# Substitutions in a minibinder against a LuxR family regulator

The target was a LuxR family transcriptional regulator from Caulobacteraceae, possibly a single domain of it.

Target sequence: MNANLLTPRQRESLSLARSGKTSQQIGCALGISPRTVDQYIGDACKRLGARNRAQAVAEAVLRGEI

Starting binder sequence: MSEKISKEELLEVVSDAISEVEKQGYSPEVFKKAYREFRKIVRQYMPDKLSQFKKIIDSAPLEEAIDVIMYILKRLAEEAAAEQ

The two are predicted to dock like this:
Amino acid sequence: MNANLLTPRQRESLSLARSGKTSQQIGCALGISPRTVDQYIGDACKRLGARNRAQAVAEAVLRGEI
Amino acid sequence: MSEKISKEELLEVVSDAISEVEKQGYSPEVFKKAYREFRKIVRQYMPDKLSQFKKIIDSAPLEEAIDVIMYILKRLAEEAAAEQ
């Protein structure tokens, strides 16, 4: 298991995306801009080998990261 | 407790979904068929994660929803093989 693959901010961003929140809503919750949220999710995709946000969230759930 | 679904069964569902996409494209009908099988399998194999996966799938655009269904099933097939 690669449980420590994601940074805390990446994990937080994916957890909120799993709930159906937009980048704007995630940014509000975390106190950061929507562009920074998109960066965190994009970086999470790279670390997980996911092709998009939906796959990144799914892979994070499968690995137990979120 | 619950029985593990075989890798071959999981991959058959994925293969059927791929074939339907090739024949019909990314359509609501392909999604409904794939999602029905997905829910049945995940309820049996990973019931604790079904709610989370449904949230992911229901919030995704149609094409991504079909693709993530196949992605999860392929990942489950890999884990099923490792446990056999």
């Amino acid at each position: 298991m690669n449980a420590n693959l994601l940074t805390p901010r990446q994990r937080e961003s994916l957890s909120l995306a799993r709930s159906g929140k937009t980048s704007q809503q995630i940014g509000c919750a975390l106190g950061i801009s929507p562009r920074t949220v998109d960066q965190y999710i994009g970086d999470a995709c790279k670390r997980l080998g996911a092709r998009n946000r939906a796959q990144a969230v799914a892979e994070a759930v499968l690995r137990g990261e979120i | 407790m619950s029985e593990k679904i075989s890798k071959e069964e999981l991959l058959e569902v994925v293969s059927d979904a791929i074939s339907e996409v090739e024949k019909q494209g990314y359509s609501p009908e392909v999604f409904k068929k794939a999602y029905r099988e997905f829910r049945k399998i995940v309820r049996q194999y990973m019931p604790d994660k079904l709610s989370q996966f449904k949230k992911i799938i229901d919030s995704a655009p149609l094409e991504e929803a079909i693709d993530v269904i196949m992605y999860i099933l392929k990942r489950l097939a890999e884990e099923a093989a490792a446990e056999q």

Every structure and binding effect described here was computed, and none was measured.

## Mutant 1: A60I, R75V

With A60I and R75V, the binder was predicted to fall behind the starting design, which remained the reference. Binder A60, in a loop, had only grazed target A54, while R75, on helix 4, had formed a salt bridge with target E59 and rested against target L62. Valine offers neither arginine's charge nor its reach, but the mutant could not be placed reliably on the target, so the cause stayed uncertain.

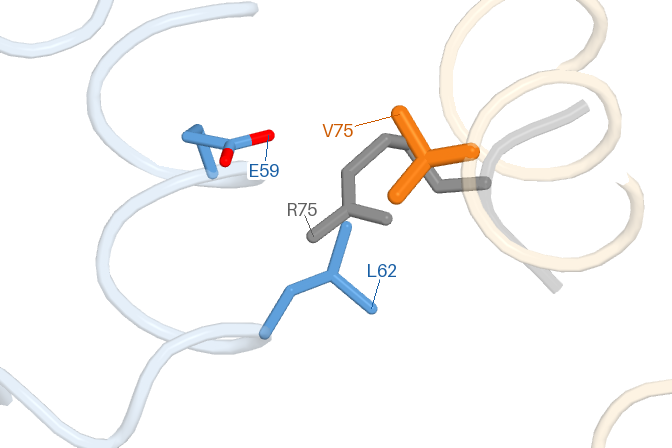
Binder R75V with target E59 and L62, with the old side chain gray, the new one orange and target residues blue. Dashes in these pictures mark polar contacts in a single prediction; the discussion ignores those that don't recur across predictions.

## Mutant 2: K49R, Y71R

K49R and Y71R compromised predicted affinity. On binder helix 3, position 49 exchanged contact with target V61 for a hydrogen bond to the backbone of target L62. On helix 4, Y71 had lain against target Q55 and E59, hydrogen bonding to the latter; arginine made only a salt bridge there. Binder Q52 and I72 also lost packing against target R18 and A58, respectively. The new polar bonds apparently did not repay the lost packing.

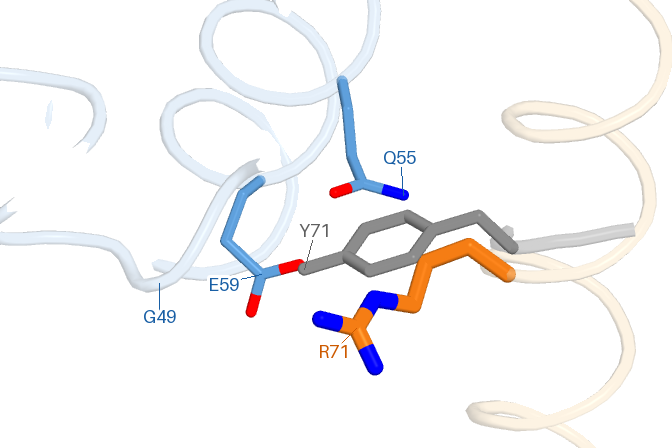
Binder Y71R with target G49, Q55 and E59.

## Mutant 3: Y71E, R75K

Y71E and R75K were expected to make binding neither stronger nor weaker, and the reference stayed. Binder E71 gave up the tyrosine's hold on target E59 and only brushed target Q55, but K75 preserved the salt bridge to target E59 and the contact with target L62. Binder F53 replaced I72 against target A58, and binder D67 paired with target R51. These gains may have offset the missing ring.

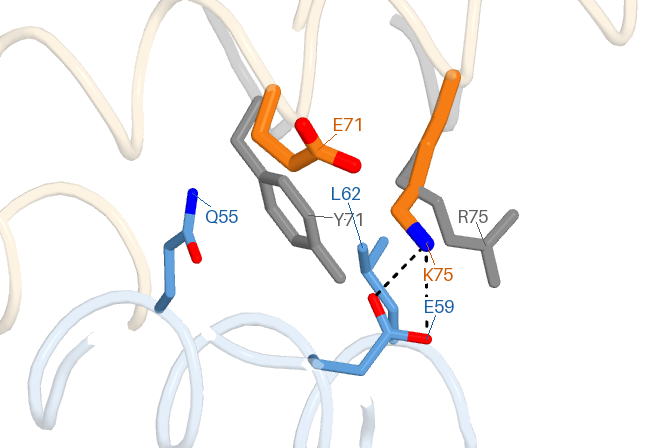
Binder R75K and Y71E with target Q55, E59 and L62.

## Mutant 4: S59N, E79M

In the model, S59N and E79M left the binder better at binding. Neither original residue had touched the target consistently. Binder N59, on helix 3, now reached target loop residue G20, and M79, on helix 4, skimmed target L62. Binder K49 gained a hydrogen bond to the backbone of target V61. Extending the interface at its edges may have helped, though the substitutions were not tested separately. This mutant became the reference.

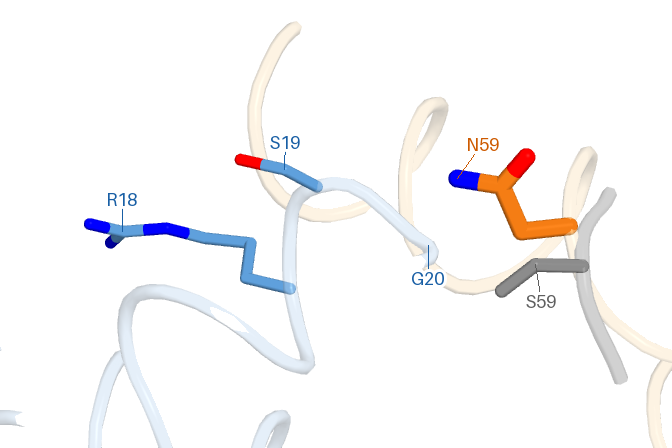
Binder S59N with target R18, S19 and G20.

## Mutant 5: V68Y, R75V

With V68Y and R75V, the mutant was predicted to bind far more weakly than the reference. No dependable complex emerged. Binder V68, on helix 4, had fitted against target A54 and Q55, where a tyrosine might be too bulky. Valine at binder position 75 again removed the charge that paired with target E59. Either change could have been responsible.

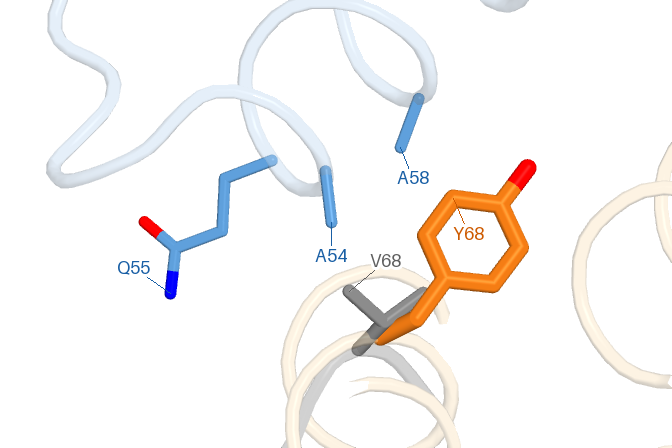
Binder V68Y with target A54, Q55 and A58.

## Mutant 6: M46I, A60Q

M46I and A60Q, both in binder loops, boosted computed affinity and were carried into the new reference. I46 lost the methionine's contact with target L62, but binder L76 now leaned on that leucine. Q60 reached target A54, which alanine had not steadily done, while binder I56 moved off it. Binder E64 gained a hydrogen bond to target N52. The benefit may have come from this wider rearrangement.

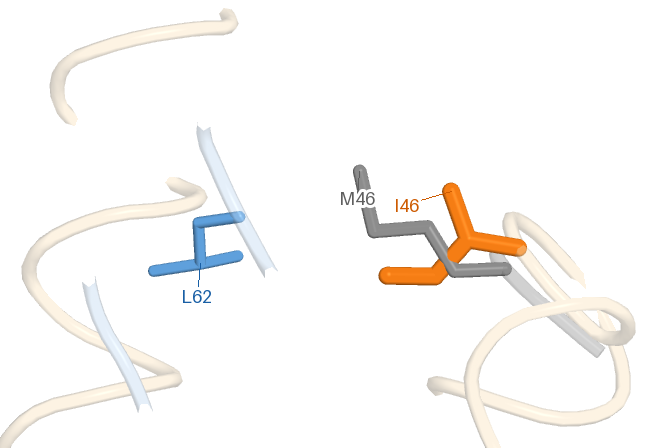
Binder M46I with target L62.

## Mutant 7: V21A, Q52G

V21A and Q52G were expected to make binding much weaker. Binder position 21, on helix 1, stayed clear of the target. Q52, on helix 3, had hydrogen bonded to target R18 and lain against both it and target V61; glycine retained only a faint contact with R18. Binder K55 moved against that arginine, and binder E64 lost its bond to target N52. Glycine may also have loosened the helix.

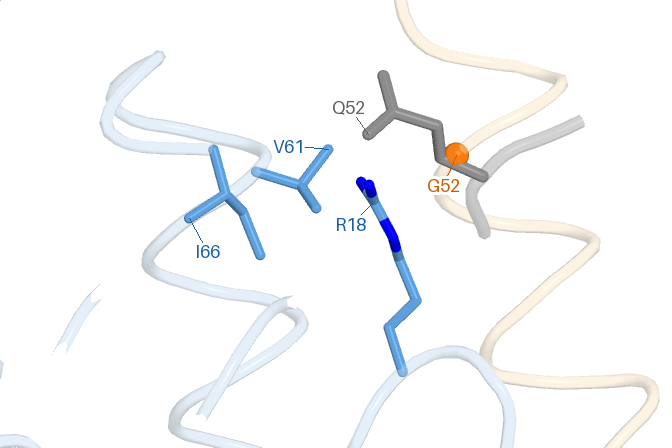
Binder Q52G with target R18, V61 and I66.

## Mutant 8: Q24E, Q52A

Q24E and Q52A appeared to leave the modelled binder worse at binding. Binder position 24, on helix 1, had no lasting target contact in either form. Binder A52 still touched target V61 but no longer engaged target R18. Since alanine suits helices well, the missing glutamine contacts were a likelier explanation than helix disruption.

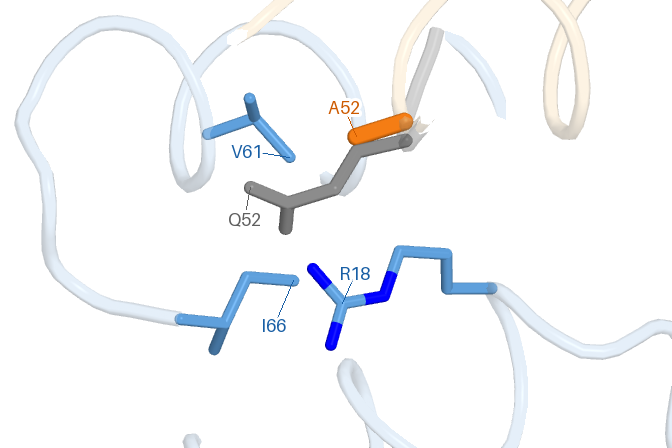
Binder Q52A with target R18, V61 and I66.

## Mutant 9: E3P, E8K, K55E

With E3P, E8K and K55E, the mutant was predicted to outperform the reference, and so replaced it. Binder positions 3 and 8 remained off the interface. On helix 3, K55 had only grazed the like-charged target R18, whereas E55 formed a salt bridge with it and nestled against it and target S19. Binder I56 also reached target R18, and binder N59 hydrogen bonded to the backbone of target S19. The charge reversal at 55 was the most plausible cause, although it was not isolated.

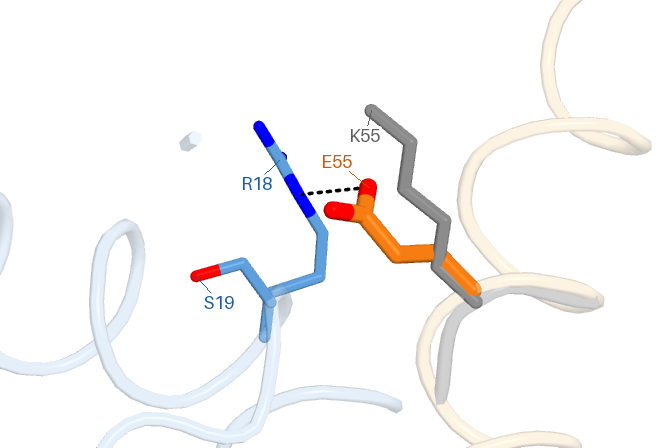
Binder K55E with target R18 and S19.

## Mutant 10: E64S, R75E

E64S and R75E severely compromised predicted affinity. Binder E64, on helix 4, had hydrogen bonded to target N52 and sat against target A54; the shorter serine kept only a trace of the latter contact. Binder E75 still met target L62 but put a negative charge beside target E59, probably turning attraction into repulsion. Binder N59 also lost its bond to target S19.

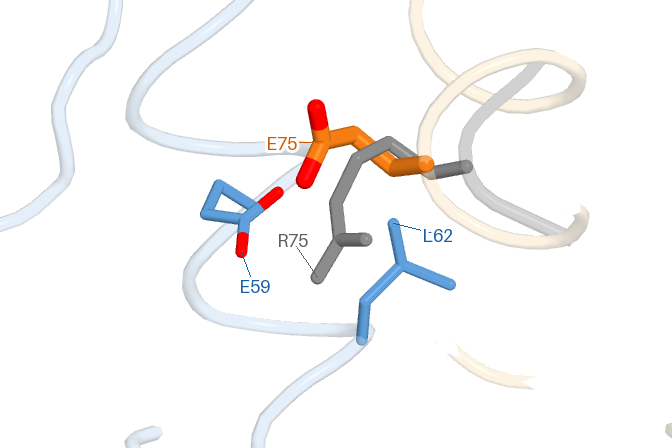
Binder R75E with target E59 and L62.

## Mutant 11: K4P, Q52A, F53L

There was reason to expect weaker binding from K4P, Q52A and F53L. Binder loop position 4 stayed away from the target. A52 touched target R18 and V61 but could not supply the glutamine's hydrogen bond. On helix 3, F53 had covered target V61 and L62, while leucine met V61 and A58 instead. New contacts from binder N59 to the target R18 backbone and binder Q60 to target A54 seemingly did not compensate.

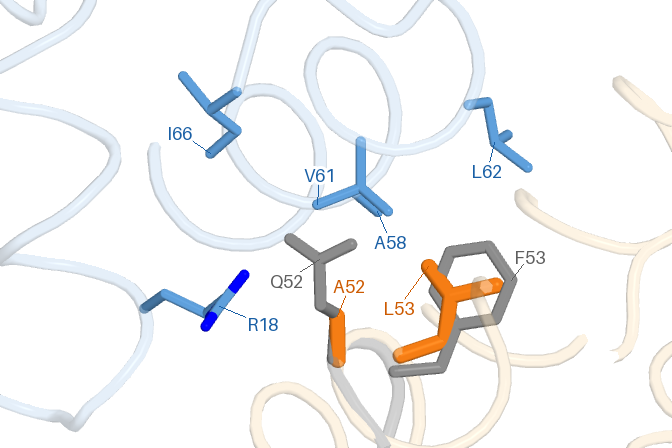
Binder Q52A and F53L with target R18, A58, V61, L62 and I66.

## Mutant 12: K4P, S19R, D58H

In the model, K4P, S19R and D58H left binding about where it was, and they were not retained. None of these binder positions, in a loop, helix 1 and helix 3 respectively, engaged the target before or after. The N59 and Q60 contacts gained in mutant 11 reappeared without an evident benefit. The result also suggested that K4P had not caused that mutant's decline.

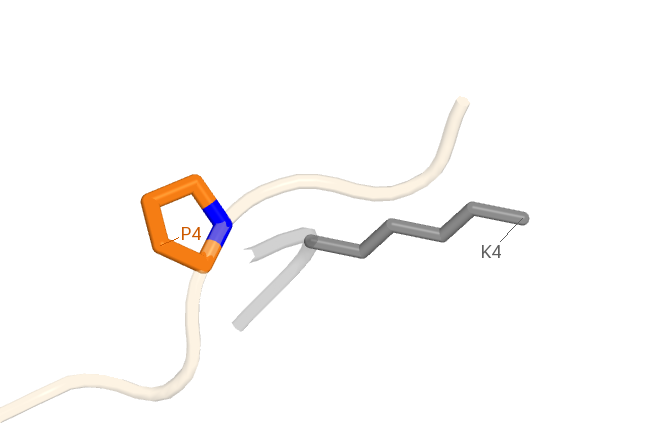
Binder K4P, with no target residue near enough to be drawn.

## Mutant 13: E55D, Y71R

With E55D and Y71R, the reference was predicted to remain much the better binder. Aspartate kept the charge at binder position 55 but seemed too short for the salt bridge to target R18, and binder N59 lost its bond to target S19. Binder R71 left target A58, paired with target E59, hydrogen bonded to target Q55 and the G49 backbone, and touched target A50. Helix 4 gained other contacts too, yet these apparently could not outweigh the losses.

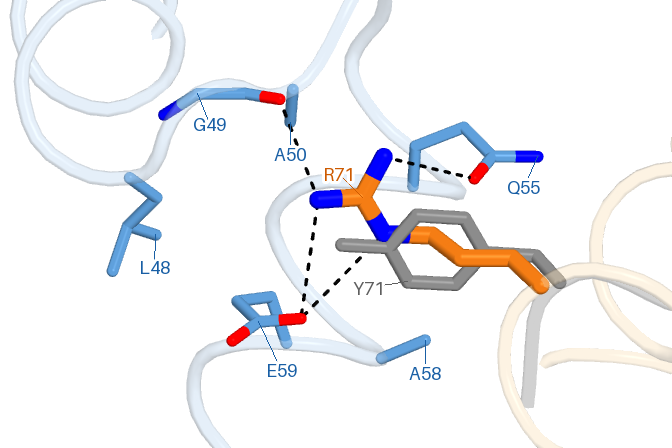
Binder Y71R with target L48, G49, A50, Q55, A58 and E59.

## Mutant 14: Q52Y, M79A

Q52Y and M79A sharply reduced computed affinity. Binder Y52 lay against target R18 and V61 but did not reproduce the glutamine's hydrogen bond, suggesting that filling the space was insufficient. Binder A79 lost the methionine's light touch on target L62, and the bond from binder N59 to target S19 disappeared.

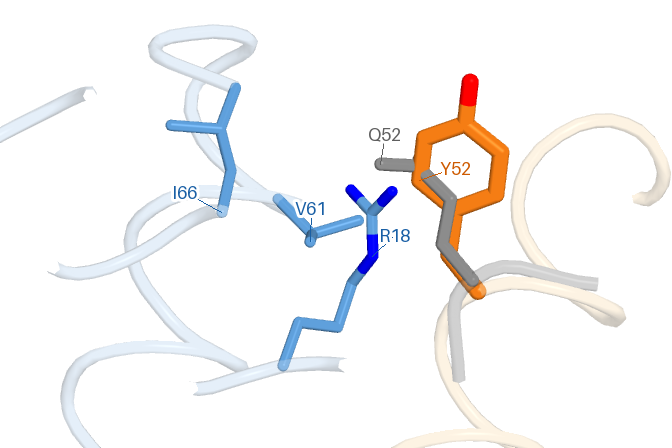
Binder Q52Y with target R18, V61 and I66.

## Mutant 15: L50Y, M70L, K74Q

L50Y, M70L and K74Q were expected to weaken binding. These positions on binder helices 3 and 4 made no sustained target contact before or after. Binder Q60 gained contact with target A54, and binder D67 a salt bridge with target R51. The contacts therefore did not explain the decline.

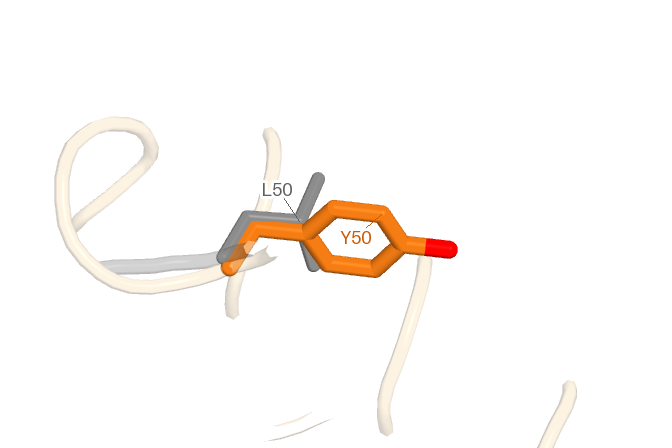
Binder L50Y, with no target residue near enough to be drawn.

## Mutant 16: F53L, V68F, R75I

F53L, V68F and R75I appeared to leave the modelled binder far worse at binding. Its position on the target was too uncertain to assign contacts. The substitutions removed the ring over target V61 and L62, added bulk where valine had met target A54, and took away the charge facing target E59. Their individual effects could not be separated.

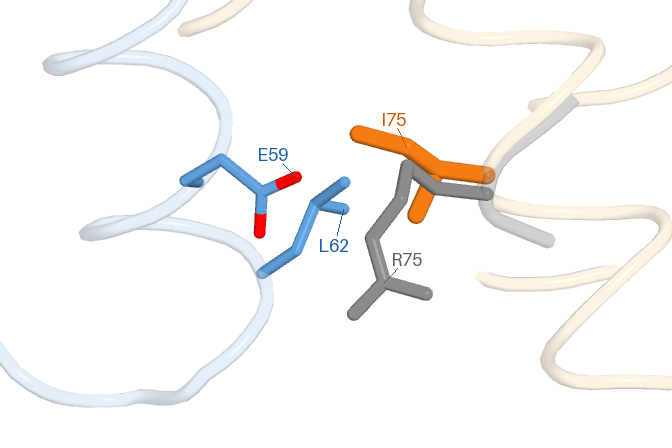
Binder R75I with target E59 and L62.

## Mutant 17: K49Y, F53V, R75M

With K49Y, F53V and R75M, the mutant was predicted to trail far behind the reference. Binder Y49 lay against target V61 and L62 but lost the lysine's hydrogen bond to the V61 backbone, and binder V53 fell out of contact. Binder M75 still touched target E59 and L62 without a salt bridge, hinting that a long side chain alone was not enough. Binder N59 and E64 also lost their hydrogen bonds.

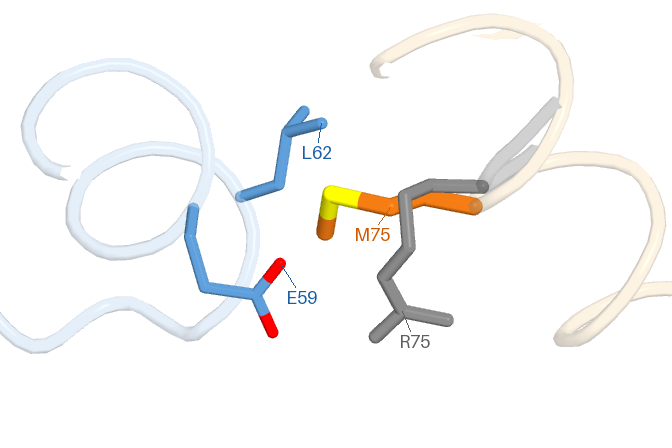
Binder R75M with target E59 and L62.

## Mutant 18: Q52A, I56K

Q52A and I56K greatly compromised predicted affinity. Binder A52 again lacked the hydrogen bond to target R18. On helix 3, I56 had rested against target R18, V57 and A58; lysine exchanged A58 for A54 and brought a positive charge to a largely nonpolar patch beside an arginine, probably a poor match. Binder N59 and E64 lost their hydrogen bonds as well.

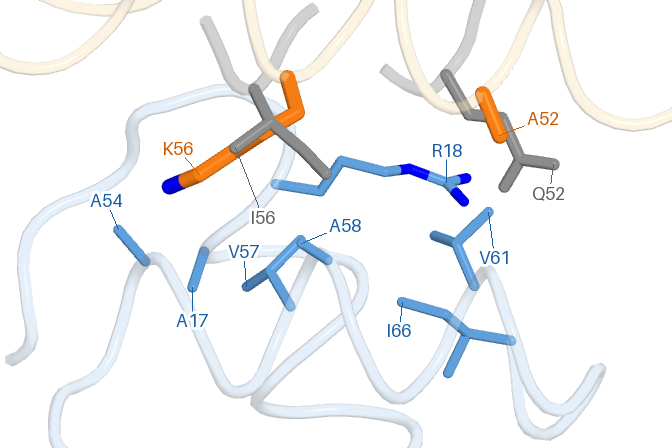
Binder I56K and Q52A with target A17, R18, A54, V57, A58, V61 and I66.

## Mutant 19: I72V, R75Q

I72V and R75Q were expected to make binding much weaker. On binder helix 4, the smaller V72 met target L62 instead of A58, which binder F53 now touched. Binder Q75 kept contact with target L62 and hydrogen bonded to target E59, but a neutral bond may have been a poor replacement for the salt bridge. Binder E64 also let go of target N52 and A54.

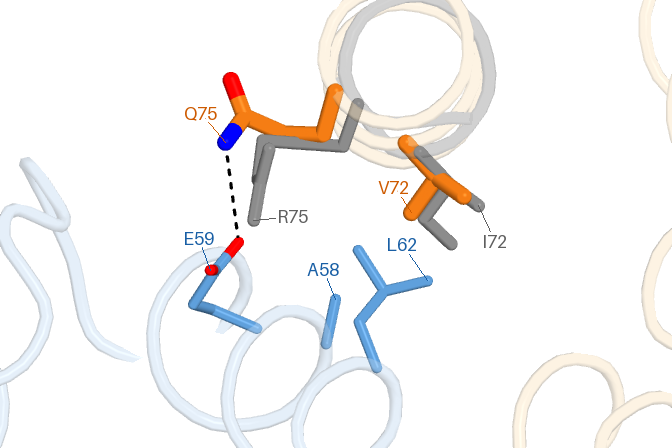
Binder R75Q and I72V with target A58, E59 and L62.

## What the predictions favored for this target

Mutant 9 was the best design overall, carrying E3P, E8K, M46I, K55E, S59N, A60Q and E79M. It was predicted to bind far better than the starting design, with a confidently modelled interface.

Final binder sequence: MSPKISKKELLEVVSDAISEVEKQGYSPEVFKKAYREFRKIVRQYIPDKLSQFKEIIDNQPLEEAIDVIMYILKRLAEMAAAEQ

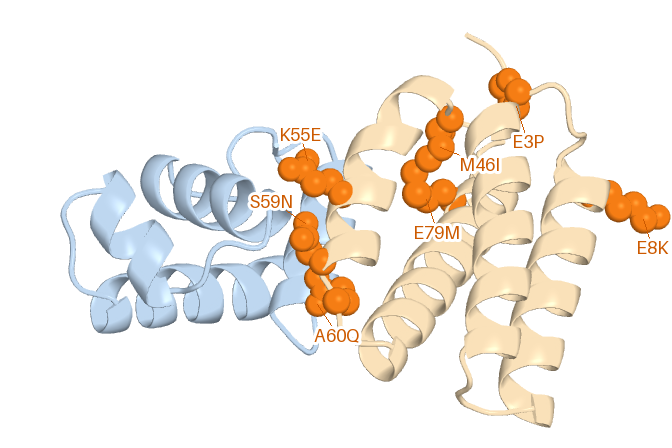
The whole final complex, with the target pale blue, the binder pale orange and side chains that differ from the start as orange spheres.

The predictions favored nonpolar side chains from binder helices 3 and 4 over target A54, V57, A58, V61 and L62. These were an aromatic ring at binder position 53 and aliphatic residues at 56, 68, 72 and 76. Tyrosine at 71 added packing and a hydrogen bond to target E59, though it was dispensable in the Y71E, R75K mutant.

Around that patch, they favored polar side chains with the right charge and reach. Target R18 was best served by glutamine at binder position 52 and glutamate at 55. Target E59 called for a positive charge at binder position 75, despite the nearby target R63; only the mutant with lysine there matched its arginine reference. Binder K49, N59 and E64 added hydrogen bonds to the target V61 backbone, S19 backbone and N52, respectively.

The predictions disfavored mutants with a neutral or acidic residue at binder position 75, any tested replacement of Q52, smaller residues at 53, 55, 64 or 72, lysine at 56, aromatic bulk at 68, or arginine at 71. Because substitutions always came in groups, the most persuasive patterns were those that recurred, at binder positions 52 and 75.